The target is an ASCH domain-containing protein from Actinomycetes, and the starting design is a helical minibinder of 67 residues. Every structure and binding effect here is computed rather than measured.

Target: MNRVSLIAEPLLDHTPGKDRPRPMTGPPPRVHELHLYRRYFGLVAAGRKTIEGRVKYPRLAGLVAGDVIRFRTKGTEETVDVRVARVGEYPSFEALLDGEGPENVNPTASRAQQLAQIREIHGPEKEALGVLAIGIELPVP

Starting design: DKKLLEKLQEYLYDEDIYEFFAKANGGISIKEVKKIFKTGDAAKDELRNNDKARKKFIDYVQENYGV

In silico complex, binder last:
């Protein structure tokens, strides 16, 4: 079953373009603990928010498809685990919203509302590092 | 930016602010932070009145939260 598995591992399967390659073999997937604003936790847990946007800080450099993100909110001590389906890179949050669809980032706000909030909170200087579009999916029961 | 501070409080719980202070003070417990700041309003007032703490808090949120 190792390197000759016939189940679901296509040979040389890499996500092209902006997406980081999915590892074919290697160490077990990592678990990344990240915070969520209070309004996003329910959207992730309900499967309505399928794209997480983050500034490309160095501590996220190793985030790849197959990893797990454990999102937490301090007010309730609740967590939700999601699998990373893919990681895309964009030069800005505006490009991320246009490329991924603003409804996938936040189905409760328009593109304009999301951009205004992002620019107010995260500022344009940090966008110079680049931004990550993290495709997330709830685990299958 | 004091306007940004007030906006962030719409998205965060008081416990997010307590966690920041816990980490900023050498990793003390949130329980100990709550003894220092009897209310969430007191912790918010510290951020309003302490420019260094406020700037560190904004950096903390920008680095640990996303969209």
């Amino acid at each position: 079953m190792n390197r000759v598995s016939l189940i679901a591992e296509p040979l040389l399967d890499h996500t092209p373009g902006k997406d980081r390659p999915r590892p074919m073999t290697g160490p077990p997937p990592r678990v990344h603990e990240l915070h969520l604003y209070r309004r996003y936790f329910g959207l992730v847990a309900a499967g309505r928010k399928t794209i997480e946007g983050r500034v490309k800080y160095p501590r996220l450099a190793g985030l790849v498809a197959g990893d797990v993100i454990r999102f937490r909110t301090k007010g309730t001590e609740e967590t939700v685990d999601v699998r990373v389906a893919r990681v895309g890179e964009y030069p800005s949050f505006e490009a991320l919203l246009d490329g991924e669809g603003p409804e996938n980032v936040n189905p409760t706000a328009s593109r304009a509302q999301q951009l205004a909030q992002i620019r107010e909170i995260h500022g344009p200087e940090k966008e110079a590092l680049g931004v990550l579009a993290i495709g997330i999916e709830l685990p299958v029961p | 930016d004091k306007k940004l501070l007030e906006k962030l409080q719409e998205y965060l719980y008081d416990e997010d602010i307590y966690e920041f202070f816990a980490k900023a003070n050498g990793g003390i417990s949130i329980k100990e932070v709550k003894k220092i700041f009897k209310t969430g309003d007191a912790a918010k007032d510290e951020l309003r009145n302490n420019d260094k703490a406020r700037k560190k808090f904004i950096d903390y949120v920008q680095e640990n939260y996303g969209v």

The binder's first helix lays L4, L8 and Y11 against target I121, while its second brings E15 and E19 up to target K74. Binder Y11, L12, V61 and Y65 gather around target Y37. At the binder's C-terminus, V67 nestles against target F93 and I118, its backbone hydrogen bonding to target K49 and G53.

Each candidate is compared with the parent sequence, the best design up to that point.

## Candidate 1: L12F, E15Q, E63N, V67A

What happens when L12F, E15Q, E63N and V67A are made together?

Prediction: The candidate ranks far worse, and the model cannot place it reliably. Alanine shortens the side chain that met target F93 and I118, and phenylalanine adds bulk beside target Y37, but no single substitution can be blamed.

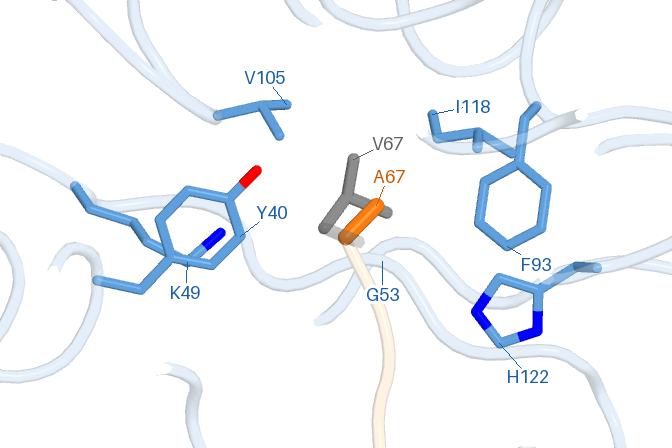
V67A near target F93 and I118, with the old side chain gray, the new one orange and target residues blue. In every panel, a dashed line is a polar contact in that particular model; the text follows the consensus of the predictions, so the two can differ.

## Candidate 2: E15D

Does shortening an acid in helix 2 with E15D matter?

Prediction: The substitution is neutral, and the parent sequence stays. Aspartate still touches target K74 but sits near the like charge of target E77. Elsewhere, binder D59 gains a salt bridge to target K126.

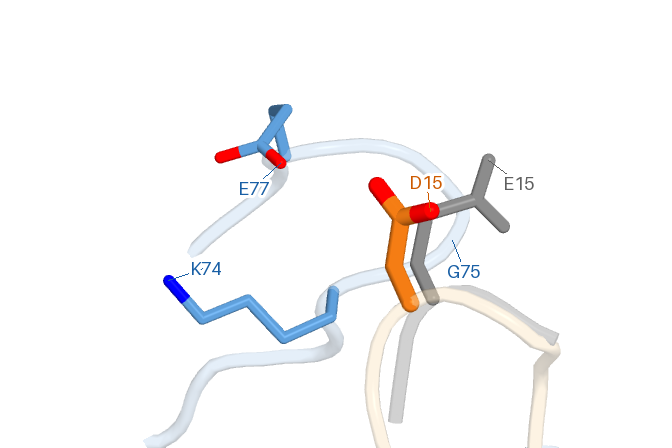
E15D beside target K74, G75 and E77.

## Candidate 3: E10G, Y13R, K23R, E63G

How does the binder fare with E10G, Y13R, K23R and E63G?

Prediction: It is much less likely to bind, by the model, and has no dependable pose. Binder Y13 had rested on target R38 and G75, and binder E63 on target Y57. The glycines may also destabilize helices 1 and 5.

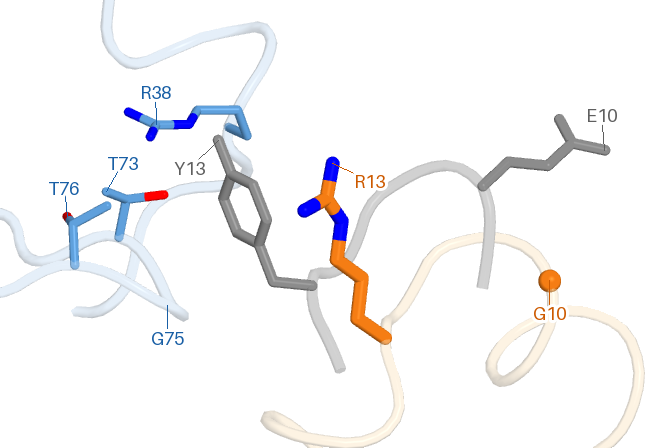
Y13R and E10G with target R38, G75 and T76.

## Candidate 4: L8F, Y13M, E19Q, Q62I

What about combining L8F, Y13M, E19Q and Q62I?

Prediction: Binding is predicted to weaken greatly, leaving the placement uncertain. Glutamine cannot keep binder E19's salt bridge to target K74, nor can isoleucine reproduce binder Q62's hydrogen bond to the target I121 backbone. Either loss could contribute.

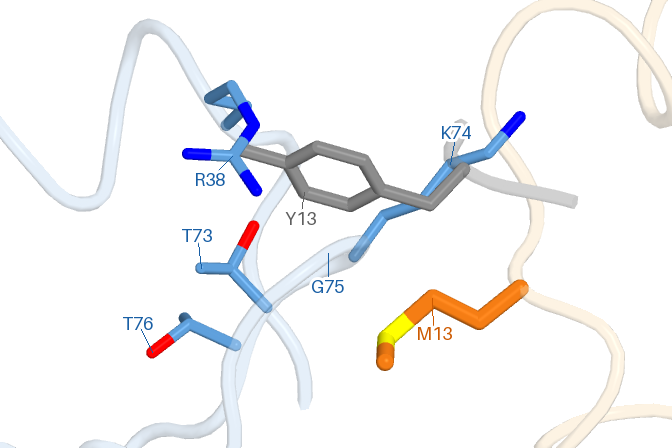
Y13M near target R38, K74 and G75.

## Candidate 5: Y11E

What does Y11E, an acid in place of a ring, do in helix 1?

Prediction: It ranks about the same and is not kept. Glutamate gives up contact with target Q117 and I121 but forms a salt bridge to target R39. Packing on target Y37 and the backbone hydrogen bond to target R38 survive, suggesting the ring is dispensable.

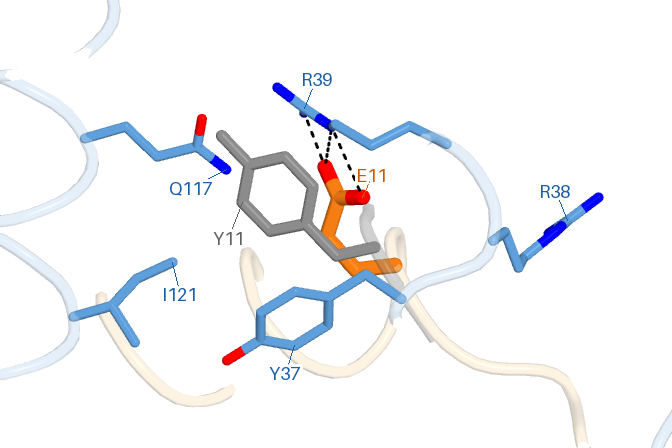
Y11E among target Y37, R38, R39 and I121.

## Candidate 6: K7A

How does trimming a helix 1 lysine with K7A play out?

Prediction: The candidate ranks better and becomes the parent sequence. Alanine touches target E120 as lysine did, while binder L8 now reaches target Y37 and binder V67 meets target Y40. The smaller side chain may let the binder settle more snugly.

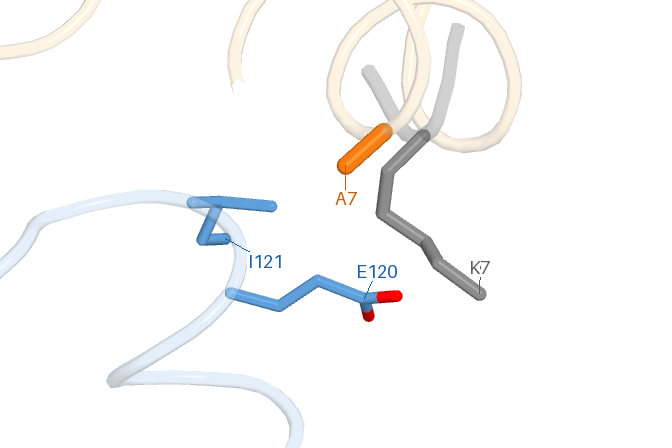
K7A beside target E120 and I121.

## Candidate 7: V67R

What if V67R puts arginine at the C-terminus?

Prediction: This is strongly deleterious, with no convincing bound arrangement. Valine had lain against target Y40, F93 and I118, a largely hydrophobic pocket that probably suits a long, charged side chain poorly.

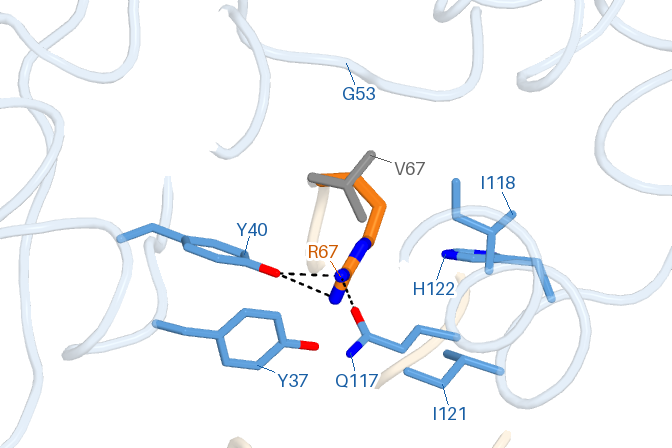
V67R with target Y40, I118 and H122.

## Candidate 8: V67S

And how does the small, polar V67S do?

Prediction: It too ranks far worse. Serine preserves the backbone hydrogen bonds to target K49 and G53 and still touches target I118, but no longer packs against target Y40, G53 or F93. The pocket appears to need nonpolar filling as well.

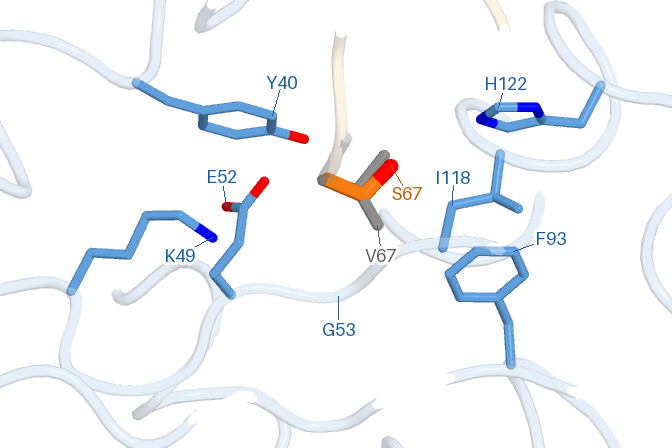
V67S among target Y40, G53, F93 and I118.

## Candidate 9: E63Q, Y65Q, G66D, V67K

What comes of rewriting the binder's tail with E63Q, Y65Q, G66D and V67K?

Prediction: The set is predicted to diminish binding sharply, and no clear pose emerges. It removes the ring that lay on target H35, L36 and Y37 and swaps the pocket's valine for a charge, both plausible costs.

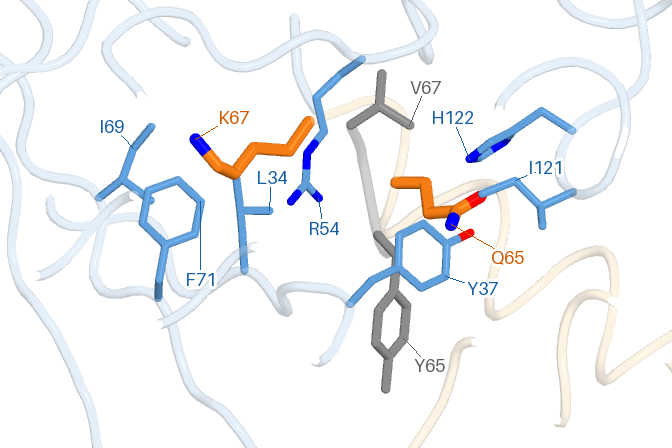
V67K and Y65Q, laid onto the earlier design's pose, near target Y37, R54 and H122.

## Candidate 10: V61D

How does helix 5 respond to V61D?

Prediction: The model finds binding far less likely and cannot settle on a placement. Valine had pressed against target Y37. Burying a carboxylate there would probably strip away its water with little compensation.

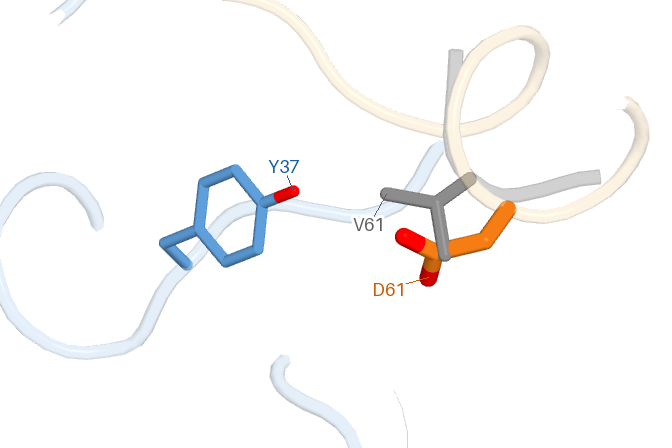
V61D beside target Y37.

## Candidate 11: L12T

What is the effect of L12T, in the loop after helix 1?

Prediction: It ranks far worse. Threonine only grazes target Y37, where leucine had packed. Binder L8 also leaves that ring, and binder Y11 loses its backbone hydrogen bond to target R38, so leucine may steady this whole stretch.

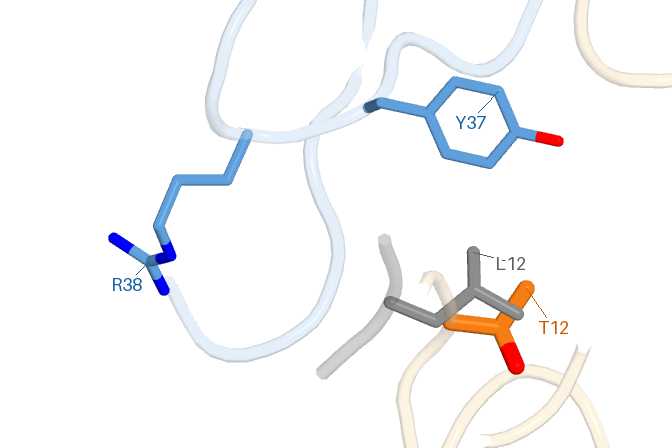
L12T near target Y37 and R38.

## Candidate 12: Y11R

What does a positive charge, Y11R, do in helix 1?

Prediction: It is predicted to strengthen binding, and it joins K7A in the parent sequence. Arginine retains tyrosine's contacts with target Y37, R38, R39 and I121 and adds a salt bridge to target E120. That pairing seems to outweigh repulsion from target R39.

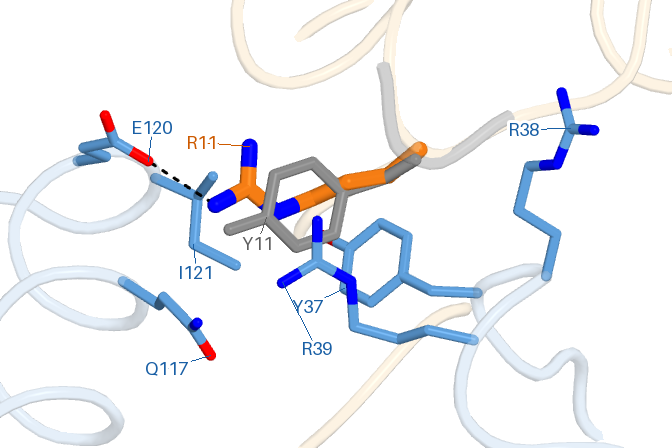
Y11R with target Y37, R39 and E120, the old binder laid onto the new pose.

## Candidate 13: D59E

Does lengthening an acid in helix 5 with D59E make a difference?

Prediction: The candidate ranks worse. Aspartate had paired with target K126, whereas glutamate finds no lasting partner, perhaps because its length fits less well. The salt bridge from binder R11 to target E120 also disappears.

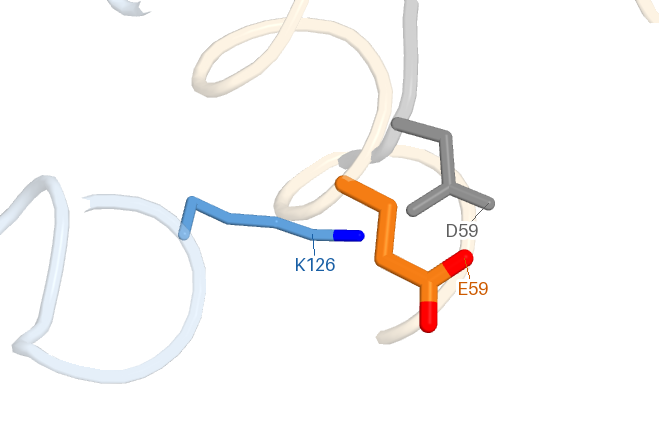
D59E with target K126.

## Candidate 14: R11F, E19F, F20Y, V67I

How do R11F, E19F, F20Y and V67I perform together?

Prediction: They are strongly deleterious. Isoleucine stays in the pocket, trading target Y40 for V105. The new phenylalanines forfeit the salt bridge to target E120 and the hydrogen bond to target H35. Those polar losses may matter, though the effects cannot be separated.

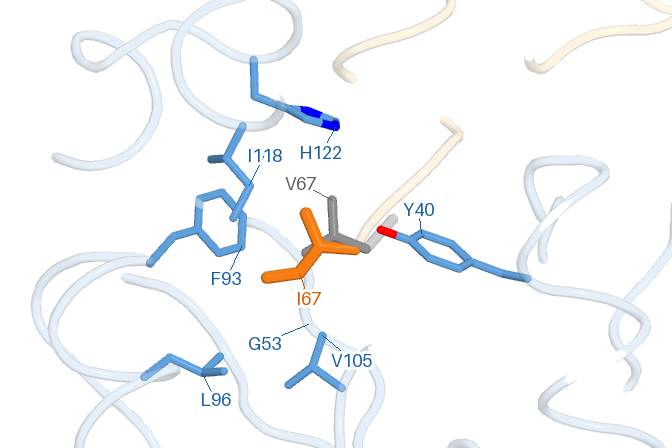
V67I among target Y40, F93, V105 and I118.

## Candidate 15: Q62R

Where does Q62R, in helix 5, leave the design?

Prediction: It is less likely to bind, by the model. Like glutamine, arginine hydrogen bonds to the target I121 backbone and touches target H122. The cost may lie in helix 1, where binder R11 loses its pairing with target E120 and binder L8 leaves target Y37.

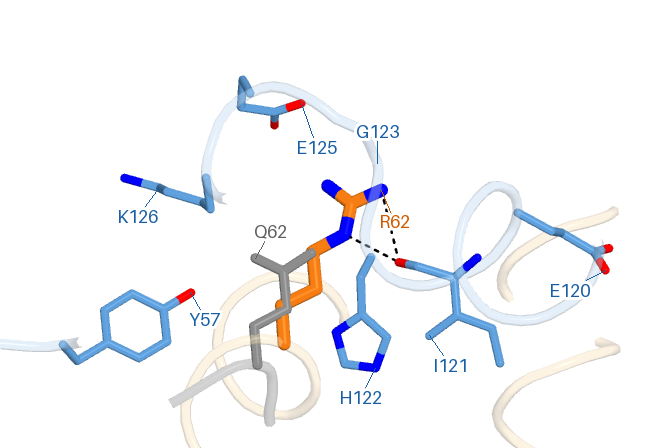
Q62R near target I121, H122 and K126.

## Candidate 16: N50D

What follows from N50D, in a binder loop?

Prediction: It ranks far worse. Neither side chain holds a consistent contact with the target. Interactions shift around target K74, but they do not explain so large a drop.

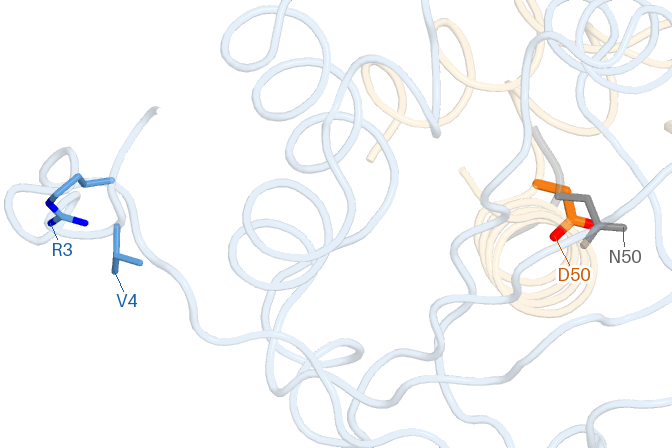
N50D with target R3 and V4.

## Candidate 17: E15D, A42E, E46Y, D59E

What do E15D, A42E, E46Y and D59E do in combination?

Prediction: Together they are predicted to boost binding, and all are kept. Binder D15 stays on target K74, where binder Y13 and D16 now pack and binder E19 regains its salt bridge. Binder E42 and E46Y's tyrosine, in helix 4, make no stable target contact, and binder E59 loses target K126. On earlier parent sequences E15D was neutral and D59E deleterious, so credit belongs only to the combination.

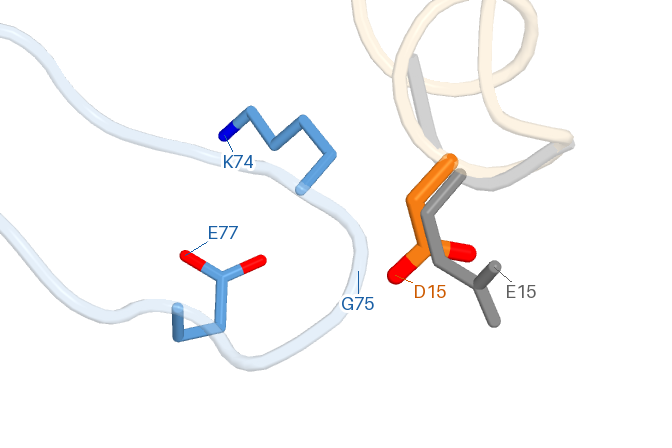
E15D next to target K74, G75 and E77.

## The resulting design

Candidate 17 is the best overall, carrying K7A, Y11R, E15D, A42E, E46Y and D59E. It ranks far better than the start, with a confidently modelled interface.

Final design: DKKLLEALQERLYDDDIYEFFAKANGGISIKEVKKIFKTGDEAKDYLRNNDKARKKFIEYVQENYGV

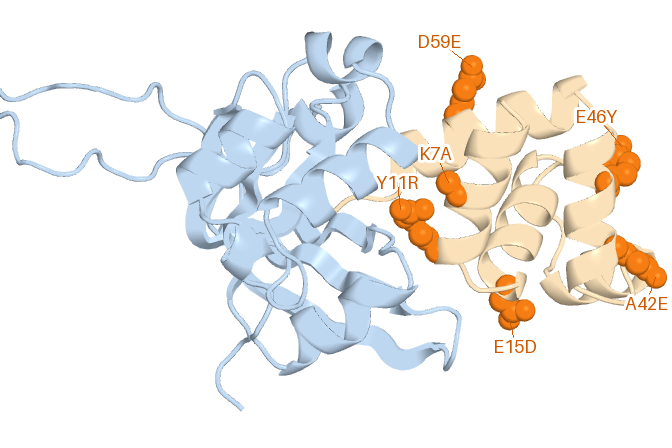
The final complex, with the target pale blue, the binder pale orange and side chains that differ from the start as orange spheres.

## What this target wants

The predictions favor hydrophobic packing around target Y37, supplied by binder L8, L12, V61 and Y65. They also favor a terminal valine at binder position 67, filling the pocket of target Y40, F93 and I118 while its backbone bonds to target K49 and G53.

Around that core, the preferred binder has a small residue at 7, arginine at 11 to reach target E120, and glutamine at 62 against the target I121 backbone. Its acids at 15, 16 and 19 face target K74.

The predictions argue against polar or charged replacements at binder positions 12, 61 and 67, arginine at 62 and, for unclear reasons, aspartate at 50.